Reshaping an antibody against the corrinoid protein MtmC2

The surface this antibody covers is a patch of helices and adjoining loops on monomethylamine corrinoid protein 2 (MtmC2) from Methanosarcina mazei. Every structure and binding verdict here is computed, and none is measured.

Target sequence: MTNTEIFNKLTNAIVTQDIAGCAKLTQEALDAGISPLDIITKGLSPGMKIIGDKFEAAEIFLPQIMMSGKAMSSAMEILTPELEKTKVEGEEGTGLAITFVAEGDIHDIGHRLVTTMLGANGFDILDLGVDVLNETVIEEAAKRKGQKIILVGSALMTTSMLGQKDLMDRLREENLRDSVKCMFGGAPVSDKWIDEIGADATAENAAEAAKVALNVMK

Starting antibody Fv: VH: QVQLVESGGGVVQPGRSLRLSCAASGFTFSNYGMHWVRQAPGKGLEWVAVISFSGRFKYSVDSVKGRFTISRDNSKNTLFLQMNSLRAEDTAVYYCARYSDYSGYFDYWGQGTTVTVSS VL: QSVLTQPPSVSAAPGQKVTISCSGSSSNIGKNYVSWYQQLPGTAPKLLIYDNNKRPSGIPDRFSGSKSGTSTTLGITGLQTGDEADYYCGAWDSSLSAWVFGGGTKLTVL

Predicted starting complex, target first:
């Protein structure tokens, strides 16, 4: 079976909520010598994007996206230990990633994946969870002024995206903007939006988010 | 300890409404999707509805769609089921259940509240 | 009728072994992990087995689960009178877009 065939099967297992098949294919891909990062970025993440697009189009509903998330989580249970084996001891601190899902958003699946990928790429993690008020994010950043920090926020909804502007305005008002890097992702988030609110970066998926965050923190 | 305590059941006539509540404690409520599952007298379990952790997204079984609305108030750690246009076949014990994010199963259940719909 | 099929009842003497079957389809048990729930008389269901064969903390190892194809089985060894209960299998069904349960099996210990 070619790597492309394995990736297509992984994507399909996510899209069809084939939890046991997804876990099995993930292990088969590792056994075939495919890197954990390639399994995520080329097989699994494309499936989650397809599911997110179908959810936004009302082609599927809450239970299906929940079960696709379970398939992804099952694969990540296998992959996370393998990603951790590639972590380089003794590197200068990459920094602290403060991760969160905006108030009123359902982006938990993407959030957990982004948080996992950031940790696997050497970030220390402060995971604030879901339904997080901007004030909470500001408080945690203020406590740690002077540390190397990236704020990583996710939004699925346009209304959650507007809260990103409020967060950036509040960071400027509190004189914290220069103390942190800010990355925002999610379906409604664009490069134009990032430029408009004065944030540092965006990414289209969790694996890209980790690469972008590393680059921003250089 | 995780605890889920339902309330709001009672005896009502067909066509009337009830609102069920489920008080949660012992865990970070806002990090979990929540469900309602019911059990008619002498019958098995039937899944009714699910709500996302934020409360923004909801889905219910076809037999109650348009009549029942699941909701939550994360500031009060409370899950709700608004039950309108009640029918005799809605007679059941109603359980709130916590969904495990990683395994797709119901790891904690409340003790249930009884709804009886009869003339 | 229940989407998942279980025998309505099973019985065995204390100390014996019993199995409870649960049959489904490719859209539920075939694709998805299975859970089992114990419902003691007059009480709420309690999680007994998850992910086909795993036990939550506090569930003794005399309870076991297995899955083959579109079927799953709960095994109980060393039966005790306190095991008298209704037992339900449960799974997600991708065709119905619903969590589905078996009709339940009443276990009688002699």
């Amino acid at each position: 079976m070619t790597n492309t065939e394995i990736f297509n099967k992984l994507t399909n297992a996510i899209v069809t909520q084939d939890i046991a098949g997804c876990a099995k294919l993930t292990q088969e891909a590792l056994d075939a010598g495919i890197s954990p990062l390639d399994i995520i970025t080329k097989g699994l993440s494309p499936g989650m994007k397809i599911i997110g697009d179908k959810f936004e189009a009302a082609e599927i509903f809450l239970p299906q996206i929940m079960m696709s998330g379970k398939a992804m989580s099952s694969a990540m249970e296998i992959l996370t230990p393998e990603l951790e084996k590639t972590k380089v001891e003794g590197e200068e601190g990459t920094g602290l990633a403060i991760t969160f899902v905006a108030e009123g958003d359902i982006h938990d699946i993407g959030h957990r994946l982004v948080t996992t990928m950031l940790g696997a790429n050497g970030f220390d993690i402060l995971d604030l969870g879901v339904d997080v008020l901007n004030e909470t994010v500001i408080e945690e950043a203020a406590k740690r002024k002077g540390q190397k920090i990236i704020l990583v926020g996710s939004a699925l909804m346009t209304t959650s995206m507007l809260g990103q502007k409020d967060l950036m305005d509040r960071l400027r008002e509190e004189n914290l903007r220069d103390s942190v890097k800010c990355m925002f992702g999610g379906a409604p988030v664009s490069d134009k939006w990032i430029d408009e609110i004065g944030a540092d970066a965006t990414a289209e998926n969790a694996a890209e988010a980790a690469k972008v965050a590393l680059n921003v923190m250089k | 300890q995780v605890q889920l305590v339902e309330s709001g059941g009672g005896v009502v006539q067909p066509g009337r409404s009830l609102r069920l509540s489920c008080a949660a404690s012992g865990f970070t409520f806002s990090n979990y999707g929540m469900h309602w599952v019911r059990q008619a007298p002498g019958k098995g379990l039937e899944w009714v509805a699910v709500i996302s952790f934020s409360g923004r997204f909801k889905y219910s079984v076809d037999s109650v769609k348009g009549r029942f609305t699941i909701s939550r108030d994360n500031s009060k750690n409370t899950l709700f089921l608004q039950m309108n246009s009640l029918r005799a076949e809605d007679t059941a014990v109603y359980y709130c259940a916590r969904y495990s994010d990683y395994s797709g199963y119901f790891d904690y259940w409340g003790q249930g509240t009884t709804v009886t719909v009869s003339s | 009728q229940s989407v998942l099929t279980q025998p309505p009842s099973v019985s065995a003497a204390p100390g014996q072994k019993v199995t409870i079957s649960c049959s489904g389809s490719s859209s539920n048990i075939g694709k998805n992990y299975v859970s089992w729930y114990q419902q003691l008389p007059g009480t709420a269901p309690k999680l007994l087995i998850y992910d086909n064969n795993k036990r939550p903390s506090g569930i003794p190892d005399r309870f076991s689960g297995s899955k083959s194809g579109t079927s799953t089985t709960l095994g109980i060894t060393g039966l005790q009178t306190g095991d008298e209960a209704d037992y339900y299998c449960g799974a997600w069904d991708s065709s119905l877009s619903a969590w589905v349960f078996g009709g339940g099996t009443k276990l009688t210990v002699l």

Numbering runs sequentially along each chain. Each mutant is built on the running best and compared with it, beginning with the starting Fv, which cannot be placed reliably on the target.

The first mutant combines heavy-chain Y102L in CDR-H3 with light-chain Y33V in CDR-L1, replacing two tyrosines that have no assignable contacts. By the score, it is just as poor as the start. The smaller aliphatic side chains leave the placement unresolved, and neither is kept.

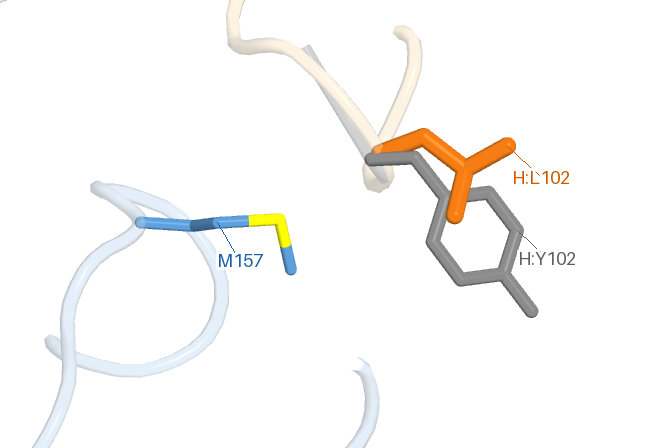
Heavy-chain Y102L near target Met157, old binder overlaid on the new pose, with the old side chain gray, the new one orange and the target blue. Here and below, any dashes link polar atoms that lie close in one sampled model; a bond that most other predictions lack is treated as absent in the text.

Next come heavy-chain N31R and G33A in CDR-H1, with R56D and F57Y in CDR-H2, again at positions without defined contacts. This mutant outperforms the start by a wide margin in silico and becomes the running best. Heavy-chain Tyr57 rests against target Phe55, Leu62 and Ile106, while heavy-chain Arg31, Ala33 and Asp56 only graze target Val130, Met66 and Gly104, respectively. An aromatic ring suits that hydrophobic cluster, but phenylalanine offers one too, so the credit belongs to the four changes together.

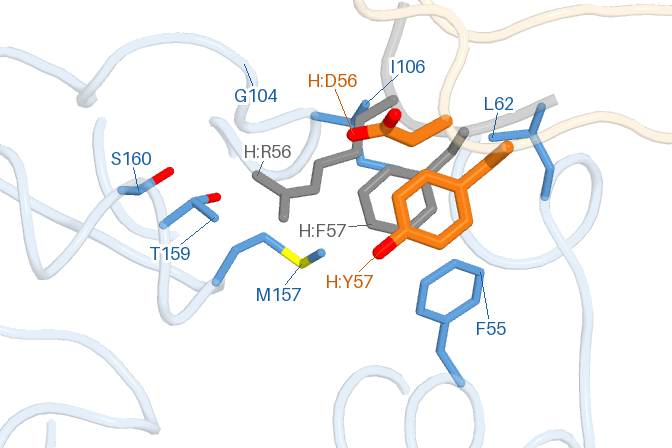
Heavy-chain F57Y and R56D with target Phe55, Leu62, Gly104 and Ile106.

The third mutant makes heavy-chain A33G and Y108H and light-chain S35Y. Of the old residues, only the alanine reaches the target, brushing Met66. The result is probably inferior by the score and is set aside. The glycine and histidine make no lasting contact, and the new tyrosine just reaches target Lys70. Hydrogen bonds appear elsewhere, but CDR-H2 loses packing against target Gly104 and Ile106, which may outweigh them.

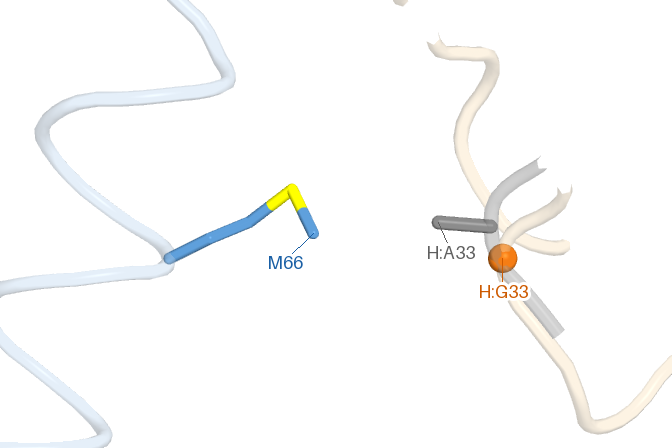
Heavy-chain A33G beside target Met66.

Heavy-chain Y59V, S103D and G104Q then arrive with light-chain N32I. Heavy-chain Tyr59 lies against target Phe61 and Pro63, heavy-chain Ser103 makes a backbone hydrogen bond to target Lys70, and the glycine has no stable partner. Light-chain Asn32 touches target Ile19. In silico the mutant underperforms badly, and it is dropped. It has no dependable placement, perhaps because valine cannot cover what the tyrosine ring does, although any of the four changes could be responsible.

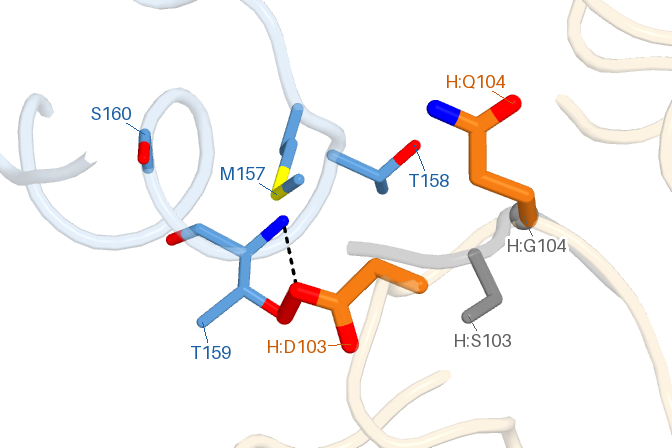
Heavy-chain S103D and G104Q near target Met157 through Ser160, old binder overlaid on the new pose.

The fifth mutant carries heavy-chain S54H, Y99F, S100Y and Y108H, plus light-chain S35Y. Beforehand, heavy-chain Ser54 touches target Gly104 and heavy-chain Tyr99 meets target Met66, while the others have no consistent contact. It is slightly superior by the score, so all five changes carry forward. Heavy-chain His54 lies against target Gly104 and Asp105 and hydrogen-bonds to the glycine's backbone. The phenylalanine stays on target Met66, light-chain Tyr35 skims target Lys70, and the other two remain unengaged. The longer reach of heavy-chain His54 may help, but its effect is not isolated.

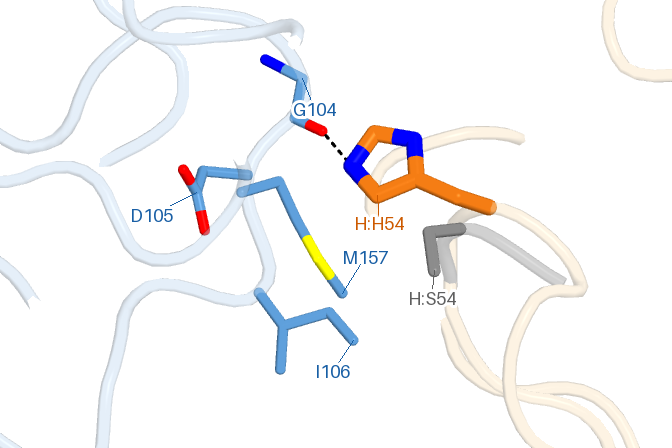
Heavy-chain S54H with target Gly104, Asp105 and Ile106, old binder overlaid on the new pose.

Light-chain K31F and W99F follow. The lysine leans on target Asp18, and its backbone hydrogen-bonds to the backbone of target Ile19 and Ala20. The tryptophan covers target Pro63 and Met67. This pair proves far inferior by the score and is discarded. No credible pose remains, possibly because one phenylalanine disturbs the backbone pairing or the other fills less space than tryptophan.

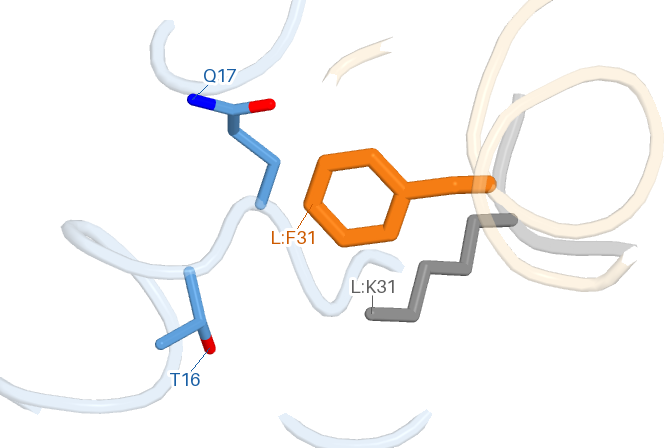
Light-chain K31F near target Thr16 and Gln17, old binder overlaid on the new pose.

Within CDR-H3, the next mutant makes heavy-chain F99Y, Y100T and D101E. The phenylalanine contacts target Met66, the tyrosine has no regular partner, and the aspartate sits near the similarly charged target Asp108. It underperforms heavily in silico, leaving the running best in place. The antibody no longer docks convincingly. Threonine might alter the loop's shape, or the longer glutamate might worsen repulsion, but this mutant cannot separate the three changes.

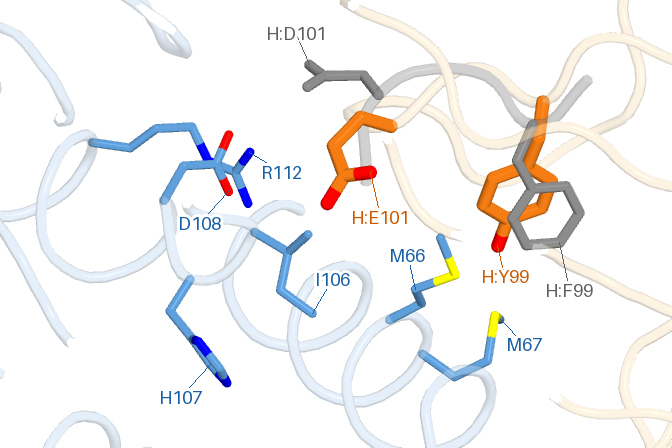
Heavy-chain D101E and F99Y with target Met66, Met67, Asp108 and Arg112.

Heavy-chain S30R alone replaces a CDR-H1 serine that has no persistent target contact. The mutant is about level by the score and is not adopted. The arginine forms salt bridges with target Glu103 and Asp131. The charges match, but the cost of shedding water and fixing a flexible side chain may cancel the gain.

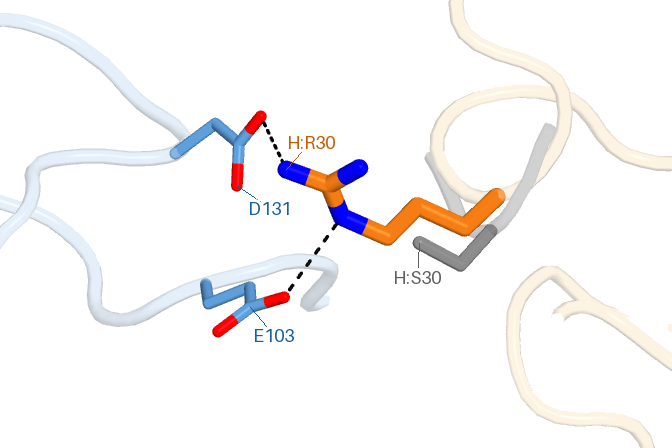
Heavy-chain S30R with target Glu103 and Asp131.

The ninth mutant pairs heavy-chain F99Y, at the contact with target Met66, and heavy-chain Y105A, at a position with no firm contact. In silico it roughly ties the running best, which stays. The new tyrosine still meets target Met66, and the alanine finds no partner. The hydroxyl seems tolerated, which points to heavy-chain Y100T or D101E as the likelier trouble in the seventh mutant.

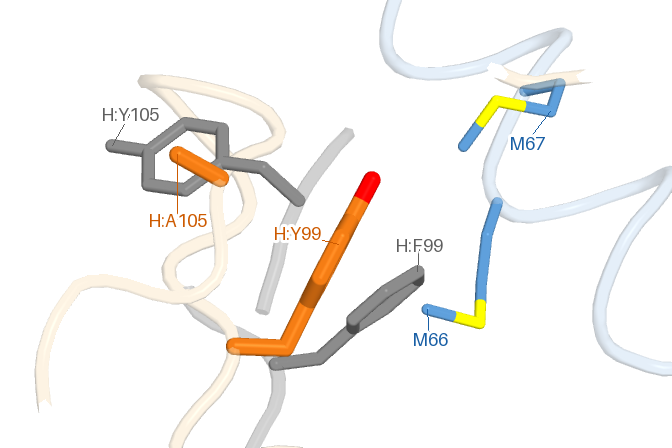
Heavy-chain F99Y and Y105A with target Met66 and Met67.

Next are heavy-chain R31S and light-chain W92Y. The arginine by now forms a salt bridge with target Asp131, and the CDR-L3 tryptophan lies over target Pro63 and Met67. The mutant narrowly outperforms the running best in silico and replaces it. Serine gives up the salt bridge, while tyrosine keeps both of the tryptophan's partners. The smaller ring may fit this patch better, and the bridge appears dispensable.

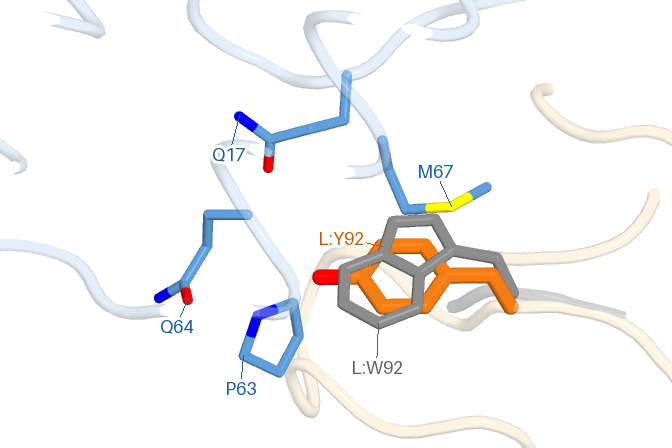
Light-chain W92Y with target Pro63, Gln64 and Met67, old binder overlaid on the new pose.

Heavy-chain A33V and F99Y come next. The alanine now makes no sustained contact, and the phenylalanine touches target Met66. Little separates this mutant from the running best by the score, and neither change is retained. Both new side chains press against target Met66, but light-chain Tyr33 loses its hydrogen bond to target Ser74, so gains and losses may balance.

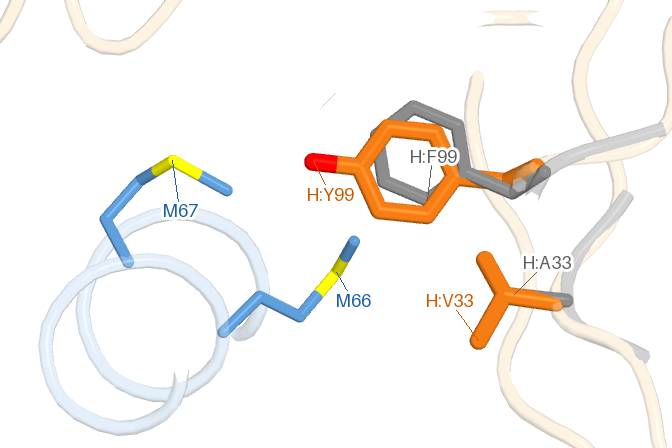
Heavy-chain F99Y and A33V with target Met66 and Met67, old binder overlaid on the new pose.

Heavy-chain F53Y adds a hydroxyl to a CDR-H2 ring with no settled target partner. Performance in silico is essentially unchanged, so the running best stands. The tyrosine touches target Asp105 and Asp108, making a backbone hydrogen bond to the first and another hydrogen bond to the second. These may merely replace bonds to water, and the bond to target Ser74 is again lost.

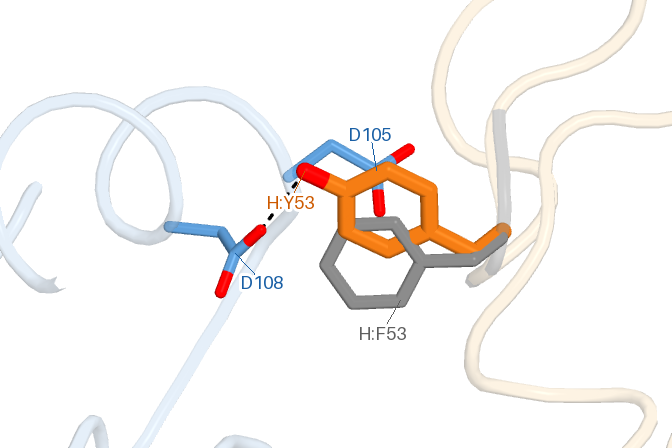
Heavy-chain F53Y with target Asp105 and Asp108, old binder overlaid on the new pose.

Light-chain Y92W puts tryptophan back where tyrosine covers target Pro63 and Met67. The reversal is inferior by the score, and tyrosine stays. Tryptophan touches the same two residues, but contacts rearrange elsewhere, including loss of the bond to target Ser74. This single change isolates a preference for tyrosine, plausibly because the bulkier ring alters how the antibody sits.

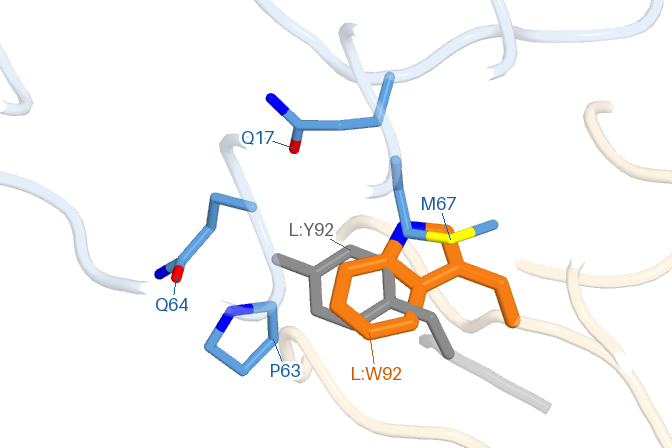
Light-chain Y92W with target Gln17, Pro63, Gln64 and Met67.

Another mutant joins heavy-chain F99Y, against target Met66, with heavy-chain G104A, at a glycine lacking a stable contact. It performs comparably in silico and is not carried forward. The tyrosine holds target Met66 and the alanine reaches target Met67 and Lys70. However, the pose shifts and heavy-chain Asp101 loses a salt bridge with target Arg112, perhaps offsetting the added packing.

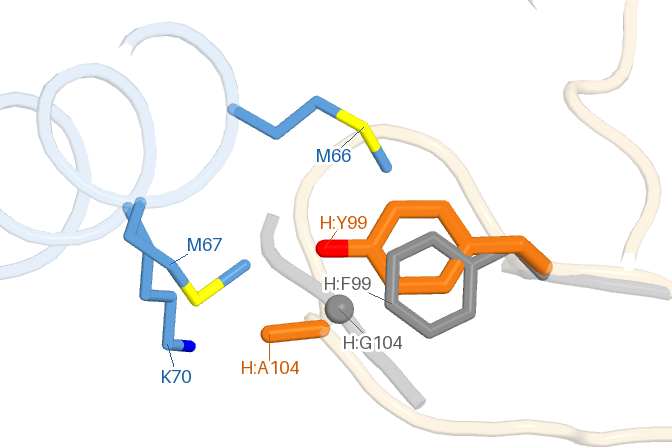
Heavy-chain F99Y and G104A with target Met66, Met67 and Lys70, old binder overlaid on the new pose.

Heavy-chain S103Y, with light-chain Y33T and D51E, alters three neighbors of target Lys70. The serine and tyrosine touch it and the aspartate forms a salt bridge with it. The tyrosine also contacts target Ile19 and hydrogen-bonds to target Ser74. By the score this is a near draw, and the running best holds. Heavy-chain Tyr103 hydrogen-bonds to target Lys70 and Glu77, while light-chain Thr33 scarcely reaches the lysine. Light-chain Glu51 keeps the bridge but approaches the negative target Glu77. New bonds probably trade against lost packing and repulsion.

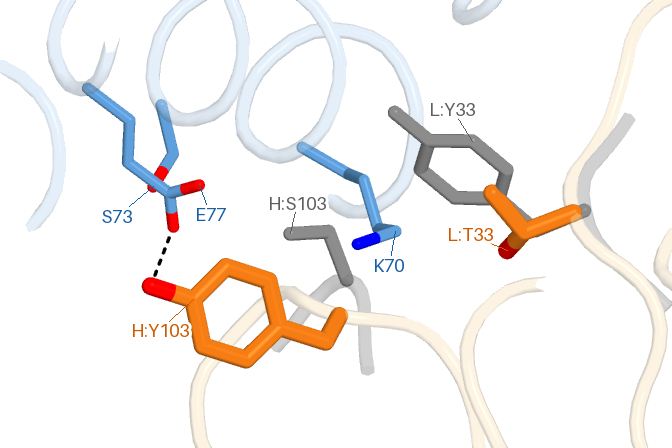
Heavy-chain S103Y and light-chain Y33T with target Lys70, Ser73 and Glu77, old binder overlaid on the new pose.

The best design overall is the tenth mutant, far superior to the start by the score, with an interface predicted at moderate confidence. It carries heavy-chain N31S, G33A, S54H, R56D, F57Y, Y99F, S100Y and Y108H, and light-chain S35Y and W92Y.

Final sequence: VH: QVQLVESGGGVVQPGRSLRLSCAASGFTFSSYAMHWVRQAPGKGLEWVAVISFHGDYKYSVDSVKGRFTISRDNSKNTLFLQMNSLRAEDTAVYYCARFYDYSGYFDHWGQGTTVTVSS VL: QSVLTQPPSVSAAPGQKVTISCSGSSSNIGKNYVYWYQQLPGTAPKLLIYDNNKRPSGIPDRFSGSKSGTSTTLGITGLQTGDEADYYCGAYDSSLSAWVFGGGTKLTVL

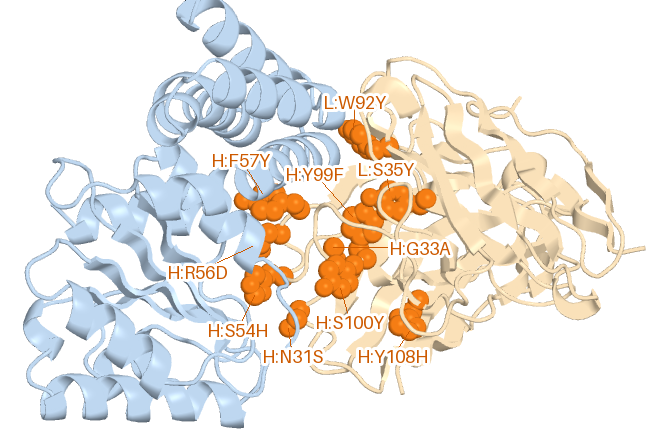
The final complex, with the target pale blue, the binder pale orange and side chains that differ from the start as orange spheres.

Against this target, the predictions favor aromatic rings over a hydrophobic center. Heavy-chain Tyr57 and Tyr59 cover target Phe55 and Phe61 through Pro63. Heavy-chain Tyr102 and either phenylalanine or tyrosine at heavy-chain position 99 meet target Met66. Light-chain Tyr92 and Trp99 cover target Pro63 and Met67. Polar groups complete the interface: light-chain Asp51 pairs with target Lys70, heavy-chain Asp101 with target Arg112, and the backbone of light-chain Lys31 with target Ile19 and Ala20.

The predictions argue against tryptophan at light-chain position 92, and show little reward for extra salt bridges or hydrogen bonds from heavy-chain positions 30 and 53. They also suggest caution at heavy-chain Tyr59, Tyr100 and Asp101 and light-chain Lys31, Asn32 and Trp99. Mutants that replace these lose a reliable pose, although none of those changes is tested alone.